# Side-chain swaps at a nanobody interface with a helix-turn-helix domain protein

The target is a helix-turn-helix domain protein from Alphaproteobacteria: MLAKMGQAQSSETTELRQAAGAWMREAREARGISQRELAKLLQLDYYTFISQLENGRGRIPPNRYRDWAEALGMDHKIFAKQLLMYYDPVTYEILFADDVTAAGHQEG

The starting nanobody, numbered sequentially rather than by an antibody scheme, is: QLQLVESGGGLVQAGGSMRLSCAASGTSKADEMGWHRQAPGKQRELVAKIFFDYTRYDDSVKGRFTISRDNTKNTVYLQMNSLKVEDTAVYYCAATRGPGWATVYWGQGTQVTVSS

Predicted complex (target, then binder):
Amino acid sequence: MLAKMGQAQSSETTELRQAAGAWMREAREARGISQRELAKLLQLDYYTFISQLENGRGRIPPNRYRDWAEALGMDHKIFAKQLLMYYDPVTYEILFADDVTAAGHQEG
Amino acid sequence: QLQLVESGGGLVQAGGSMRLSCAASGTSKADEMGWHRQAPGKQRELVAKIFFDYTRYDDSVKGRFTISRDNTKNTVYLQMNSLKVEDTAVYYCAATRGPGWATVYWGQGTQVTVSS
Repeated sequence: MLAKMGQAQSSETTELRQAAGAWMREAREARGISQRELAKLLQLDYYTFISQLENGRGRIPPNRYRDWAEALGMDHKIFAKQLLMYYDPVTYEILFADDVTAAGHQEG
Repeated sequence: QLQLVESGGGLVQAGGSMRLSCAASGTSKADEMGWHRQAPGKQRELVAKIFFDYTRYDDSVKGRFTISRDNTKNTVYLQMNSLKVEDTAVYYCAATRGPGWATVYWGQGTQVTVSS
């Protein structure tokens, strides 16, 4: 049985958006680029959108996932799978609940 | 990077209870956390895992084991009730994190021995 997609007013969604934001910041920092540099790679008018996302406000639009993955130096499938965990955890659970790892790393 | 520090484990009588804890520390917060176990002569198997309120249990432990997590402490717990001799195994904490999800972090394991 699928977990209900309650219209959680803001608490769970806010926490998931904050987790996504922290993950995005870590990915950007691992590439060694500033918010402004990332905004330039993504052809955004302002870096404040990236600042808002990293602080858990808003989401990456699905039609920009490929651009973001490339700007962050990530495989498209890995990037999309991670965002699914944060943006739609019900679907993520359905598709990946039996996996221990997304990348298939060997145990121990 | 994540480091996992396990606590708990030991010897317990069948029918008894035990609680395992695993704290993740490092520069990142763990996304998914969970527990695996490996009995002598068997492959390591998933026991339970948790992400926010989403949990998954192996069928052999449903109703007896409960996984929970304190995200503010980046710590996962496994409450094991109604323990059976077949629950005897080394229990490993696992966590995922990092760009690309490529890395599963493992604890060193803690022995749980259930005697009849």

All structures and binding outcomes described here are computed predictions, not measurements.

## CDR1, CDR2 and the base of CDR3

The starting design serves as the template, the best design so far, on which each candidate is built. The first swap is Tyr54→Ile in CDR2, where tyrosine hydrogen-bonds to target Glu12 and rests on Pro89 and Val90. The modelled interaction gets weaker. No reliable pose emerges, but isoleucine lacks both the hydroxyl and the broad ring, and either loss could matter.

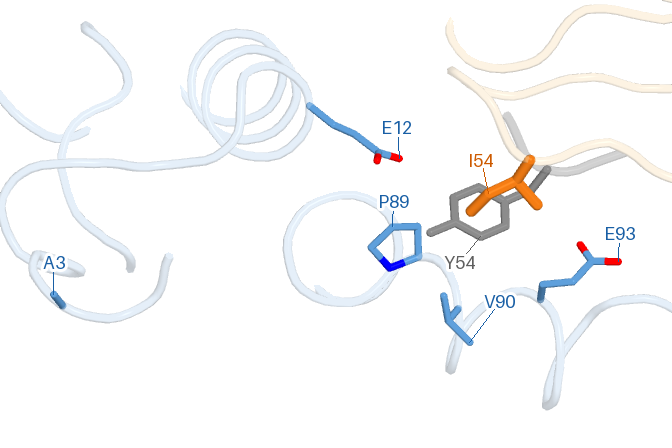
Tyr54→Ile near target Glu12, Pro89 and Val90, with the old side chain gray, the new one orange and target residues blue. In every panel, a dashed line is a polar contact in that particular model; only those that persist from model to model count as bonds in the text.

Ser28→Gly + Lys49→Arg alters two hydrogen-bonding residues: the serine reaches target Glu26, and the lysine the backbone of target Ala97 and Asp99. The pair is expected to reduce affinity. Its geometry is uncertain, and neither swap can be blamed alone.

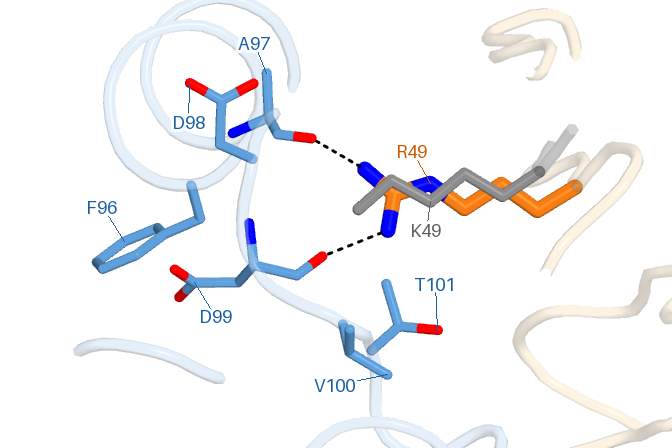
Lys49→Arg beside target Ala97, Asp98 and Asp99.

Asp31→Arg replaces a CDR1 residue that hydrogen-bonds to target Gln82 and Tyr86 and lies against Met85. This is predicted to destabilize the complex. The new contacts are unresolved, though a long cation plausibly fits poorly where a short carboxylate accepts hydrogen bonds.

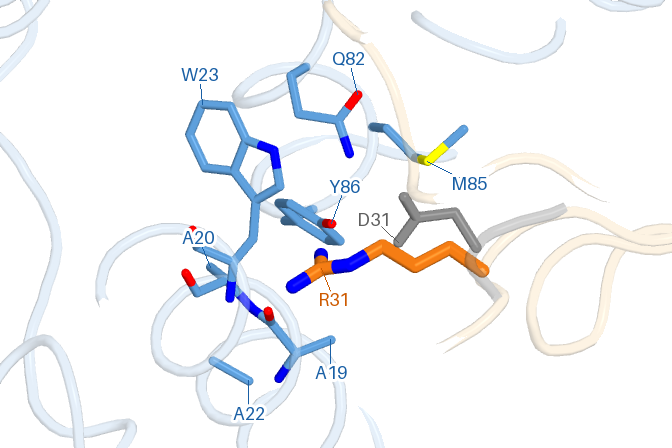
Asp31→Arg laid onto the earlier pose, near target Gln82, Met85 and Tyr86.

In Glu32→Lys + Thr96→Ile, neither original residue touches the target consistently. The combination is expected to hurt. With no dependable pose, contacts offer no explanation.

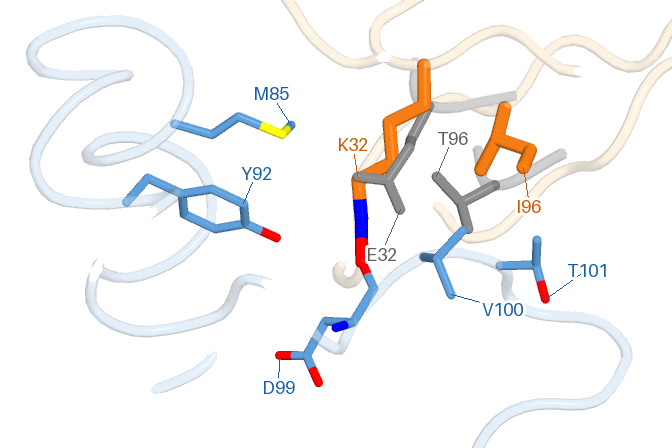
Glu32→Lys + Thr96→Ile near target Met85, Tyr92 and Val100.

Asp53→Ser changes a CDR2 carboxylate lying close to target Glu12. The modelled interaction gets stronger, and this candidate becomes the template. Ser53 hydrogen-bonds to Glu12 through both backbone and side chain, while binder Phe52 gains contact with that glutamate and binder Tyr54 loses its bond to it. Trading charge repulsion for hydrogen bonding probably accounts for the gain.

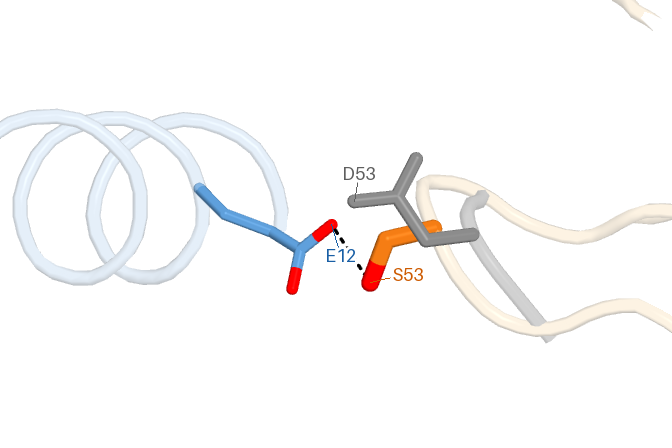
Asp53→Ser beside target Glu12.

## The CDR3 loop and neighbouring CDR1

Ala30→Asn + Trp101→Phe changes an alanine with no steady partner and a tryptophan that only grazes target Thr101. Predicted affinity falls sharply. The candidate cannot be placed with confidence, leaving the cause open.

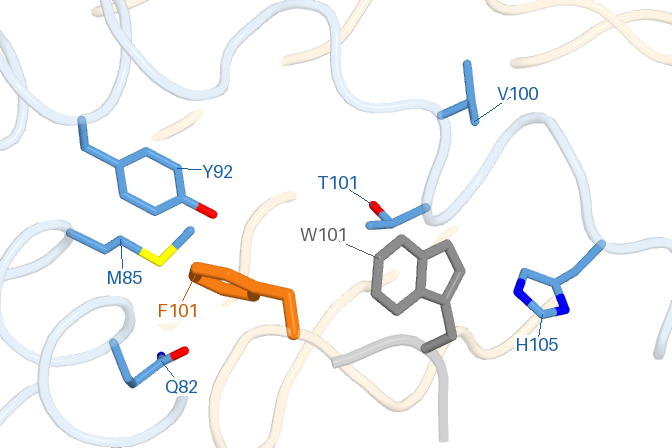
Trp101→Phe laid onto the earlier pose, near target Gln82, Met85 and Thr101.

Pro99→Tyr + Trp101→Thr replaces the same tryptophan along with a proline that rests on target Ile78 and Gln82. Together the swaps are expected to enhance affinity, and both enter the template. In a shifted pose, Tyr99 lies against target Trp23, Glu26, Ala27 and Met74 and hydrogen-bonds to Glu26, while the backbone of binder Gly98 bonds to Trp23. Binder Thr101 makes no lasting contact, and binder Glu32 approaches the like-charged target Glu93. The new CDR3 contacts may outweigh that repulsion, although the two swaps cannot be separated.

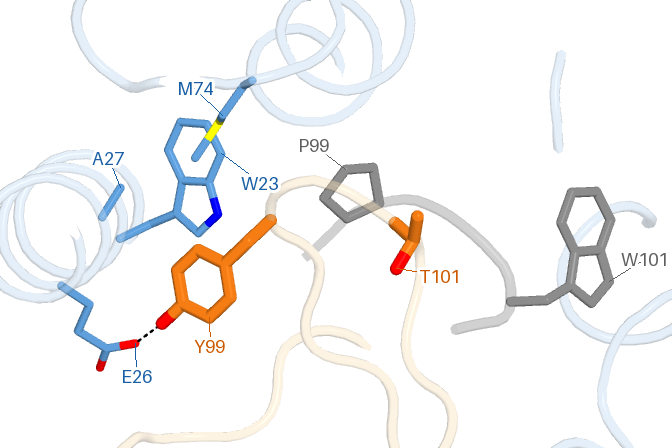
Pro99→Tyr + Trp101→Thr, with the old binder laid onto the new pose, near target Trp23, Glu26, Ala27 and Met74.

Ala30→Asn + Tyr99→Pro exchanges that tyrosine, seated by target Trp23 and Met74, together with the contact-free alanine. The modelled interaction gets much weaker. The binder moves, with Asn30 meeting target Ala19 and Pro99 keeping only Glu26 and Ala27. Binder Asp31 loses its bonds to target Gln82 and Tyr86 and its contact with Met85, a likely cost to which either swap might contribute.

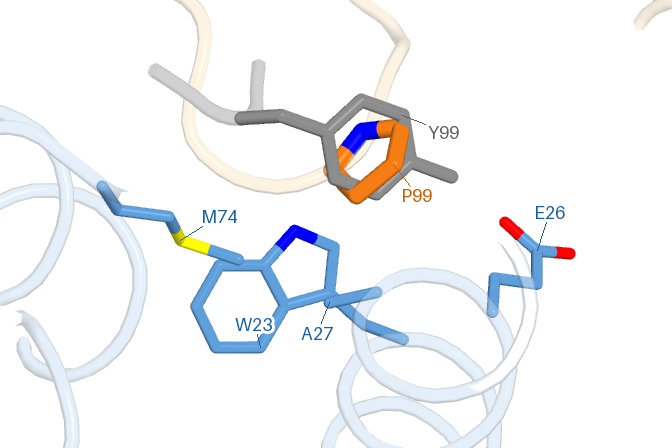
Tyr99→Pro near target Trp23, Glu26, Ala27 and Met74.

Ala30→Asn + Thr101→Trp enlarges two residues that lack steady contacts. This is predicted to destabilize the complex greatly. Trp101 reaches target Ile78, Lys81 and Gln82, and binder Glu32 meets Met85, but Asn30 again sits on target Ala19 in a shifted pose that costs binder Asp31 the same interactions. The added packing apparently cannot compensate.

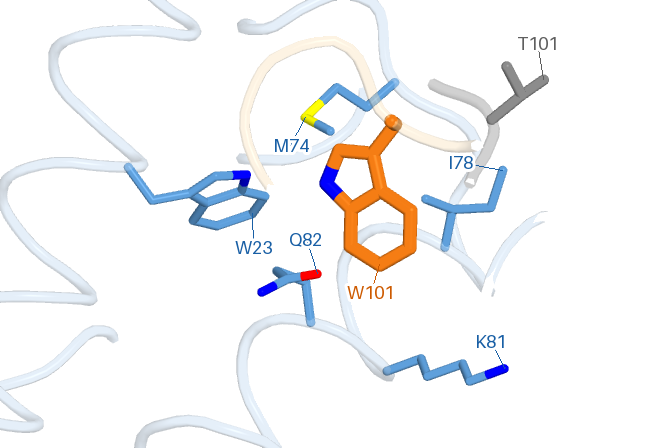
Thr101→Trp near target Ile78, Lys81 and Gln82.

Gly98→Phe + Val104→Ala changes the glycine whose backbone bonds to target Trp23 and a valine touching target Gly104. The pair is expected to hurt badly. No trustworthy pose results; a ring may crowd the loop where glycine fits, though the shortened side chain at binder position 104 could also matter.

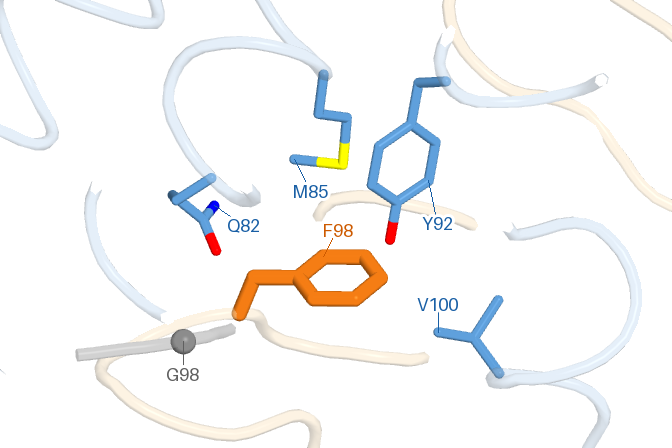
Gly98→Phe near target Gln82, Met85, Tyr92 and Val100.

## Around target Glu12 and Ala19

Ser53→Arg + Thr96→Met replaces the serine bonded to target Glu12 and a threonine without a regular partner. The modelled interaction weakens. Arg53 forms a salt bridge with Glu12 and Met96 reaches target Met85, but binder Phe52 loses its contact with Glu12. A compact hydrogen-bonding residue may suit this site better than a long opposite charge, although the methionine confounds the comparison.

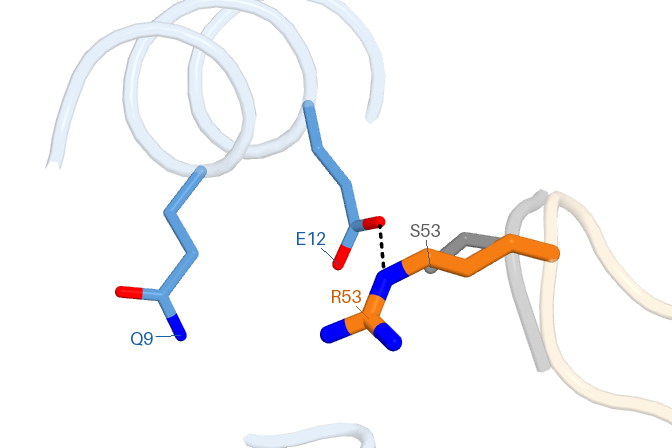
Ser53→Arg beside target Gln9 and Glu12.

Ala30→Asn is next made alone, at a position with no steady target contact. It is expected to reduce affinity severely. Asn30 settles on target Ala19, the pose shifts, and binder Asp31 again loses its bonds to Gln82 and Tyr86 and its packing against Met85. New contacts from binder Glu32 to target Met85 and binder Lys49 to target Glu93 do not make up the loss. The larger side chain seems to lever CDR1 out of place, which could explain much of the earlier losses involving Asn30.

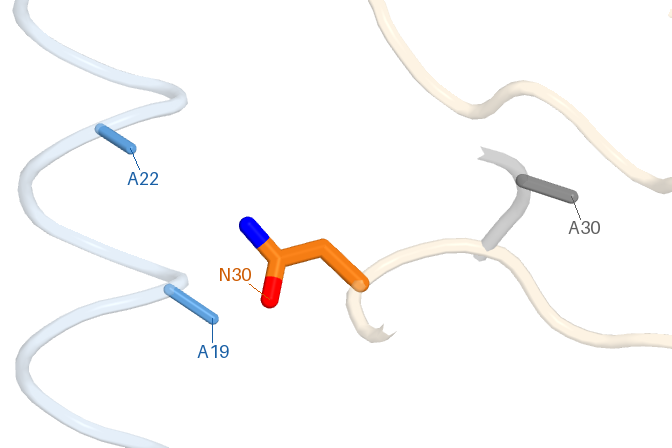
Ala30→Asn, with the old binder laid onto the new pose, beside target Ala19 and Ala22.

## CDR3 along the target's helices and tail

Tyr99→Leu + Val104→Ile alters the tyrosine on target Trp23, Glu26, Ala27 and Met74 and the valine on target Gly104. The pair is predicted to stabilize the complex and is carried into the template. Leu99 keeps contact with Glu26 and Ala27, Ile104 brushes target His105, and binder Gly98 gains a backbone bond to target Gln82. Better seating of the loop may outweigh the lost side-chain contacts, though neither swap can claim the credit alone.

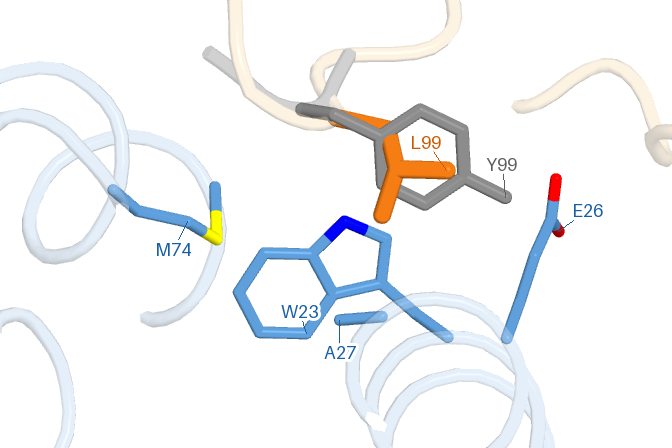
Tyr99→Leu near target Trp23, Glu26, Ala27 and Met74.

Ala30→Asn + Thr101→Trp is applied to this template, in which the alanine remains free and the threonine skims target Ile78 and His105. The modelled interaction becomes far weaker. The pose is unresolved, but the result agrees with that of Asn30 alone.

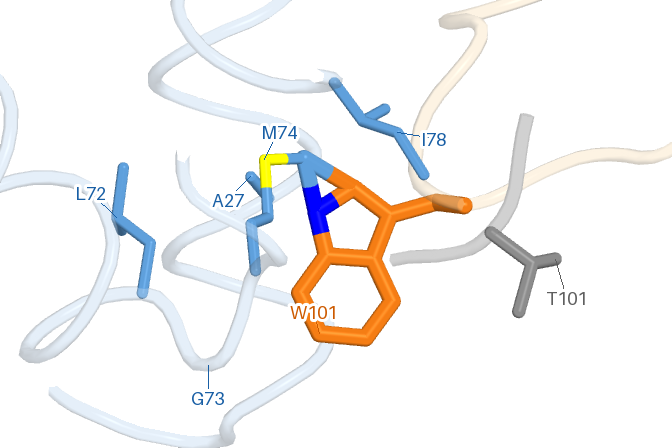
Thr101→Trp near target Ala27, Met74 and Ile78.

Leu99→Pro replaces the side chain resting on target Glu26 and Ala27. A large drop in predicted affinity follows. Proline only grazes target Trp23 and Met74, and binder Gly98 loses its backbone bonds to Trp23 and Gln82. The ring probably restricts the backbone shape that those bonds require.

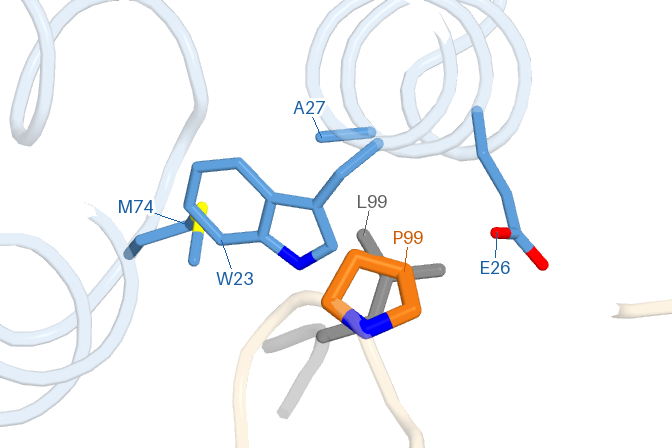
Leu99→Pro near target Trp23, Glu26, Ala27 and Met74.

Arg97→Met changes a residue that lies against target Trp23, forms a salt bridge with Glu26 and hydrogen-bonds to Tyr86. The swap is predicted to destabilize the complex markedly. Methionine finds no steady partner, and as the pose shifts, binder Asp31, Phe52 and Gly98 lose contacts with target Met85, Ala19 and Gln82, respectively. Arginine's charged tip appears to anchor the binder across both helices.

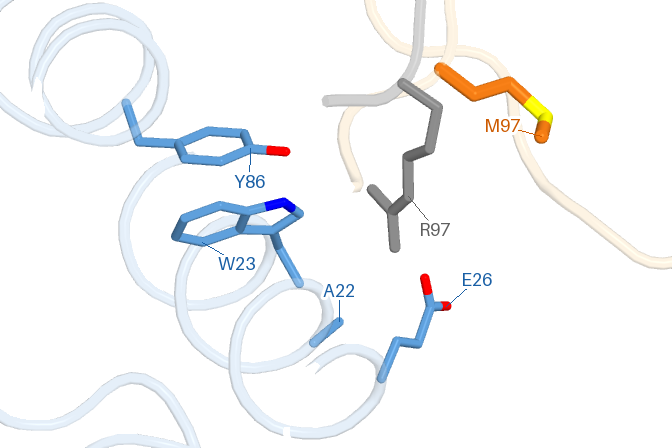
Arg97→Met among target Ala22, Trp23, Glu26 and Tyr86.

Thr96→Leu concerns a residue in marginal contact with target Met85. The modelled interaction is essentially unchanged, so the template keeps threonine. Leucine merely brushes Met85 and Tyr92, while binder Trp106 gains contact with target Thr101; these additions seem too peripheral to count.

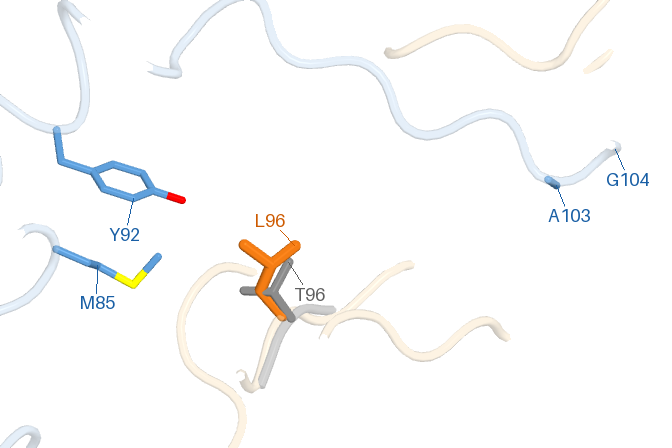
Thr96→Leu near target Met85 and Tyr92.

Ala30→Asn + Leu99→Pro alters the contact-free alanine and the leucine on target Glu26 and Ala27. This combination is expected to hurt greatly. The binder shifts, Asn30 meets target Ala19, and Pro99 scarcely reaches target Gln82. Binder Arg56 gains a bond to the backbone of target Ala97, but binder Ser28 loses its bond to Glu26, and Asp31 its hold on Gln82 and Met85. Both CDR1 and CDR3 are probably disturbed.

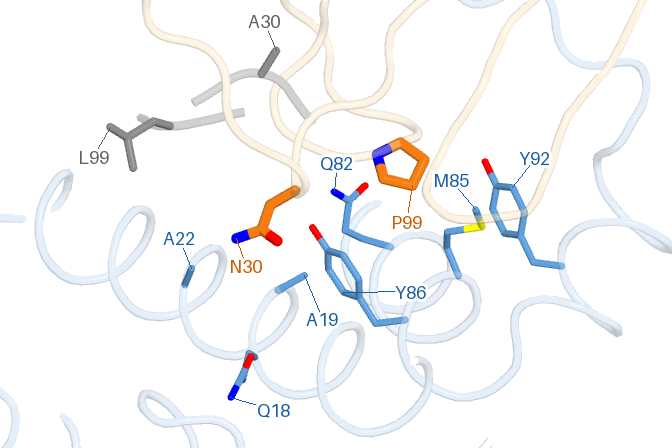
Ala30→Asn + Leu99→Pro, with the old binder laid onto the new pose, near target Ala19, Gln82, Met85 and Tyr86.

Ala102→Glu places a charge where alanine touches target His105. Predicted affinity stays about level, and the template stands. Glutamate forms a salt bridge with target Lys81, whose benefit may be offset by the cost of shedding water and by the lost histidine contact.

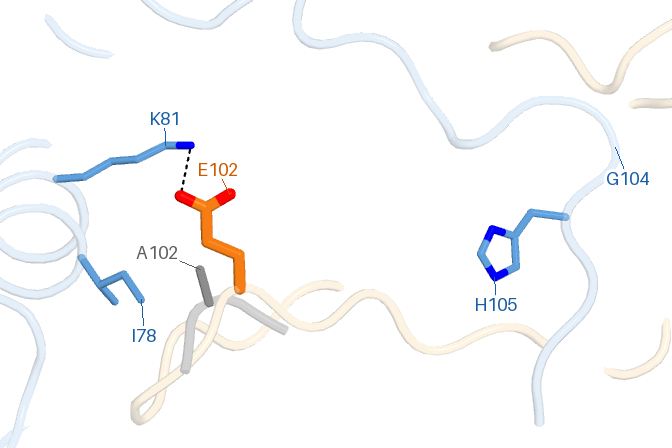
Ala102→Glu near target Lys81 and His105.

## The interface as a whole

The best design carries Asp53→Ser + Pro99→Leu + Trp101→Thr + Val104→Ile. Its modelled interaction is much stronger than that of the starting nanobody, although the interface is predicted with only moderate confidence.

Its sequence is: QLQLVESGGGLVQAGGSMRLSCAASGTSKADEMGWHRQAPGKQRELVAKIFFSYTRYDDSVKGRFTISRDNTKNTVYLQMNSLKVEDTAVYYCAATRGLGTATIYWGQGTQVTVSS

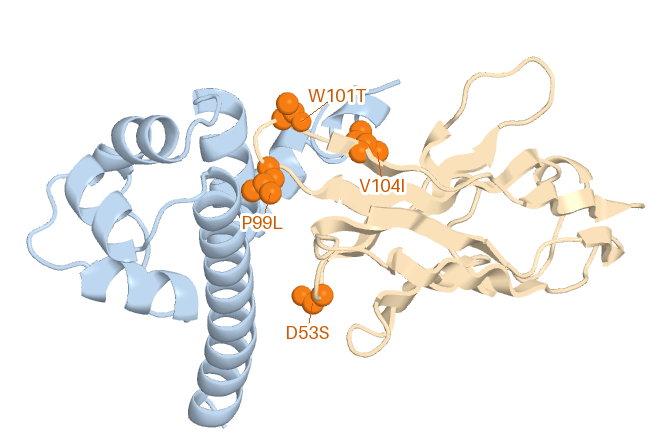
The whole final complex, with the target pale blue, the binder pale orange and side chains that differ from the start as orange spheres.

The predictions favor a polar core in which binder Asp31 bonds to target Gln82 and Tyr86, and binder Arg97 spans target Trp23, Glu26 and Tyr86. Beside it, they favor glycine at binder position 98, bonding through its backbone, followed by a packing residue such as leucine. In CDR2, they prefer a small, neutral hydrogen-bonding residue at position 53, facing target Glu12, and tyrosine over isoleucine at 54. Binder Phe51 and Phe52 cover target Leu16, and binder Arg56 pairs with target Glu93 and Asp98, though no swap tests these residues.

The predictions disfavor asparagine in place of the binder's small Ala30, arginine at 31, an acid at 53, loss of the arginine at 97 and proline at 99. Leucine at 96 and glutamate at 102 are tolerated without computed gain. Overall, keeping CDR1 and CDR3 seated appears to matter more than adding contacts at the rim.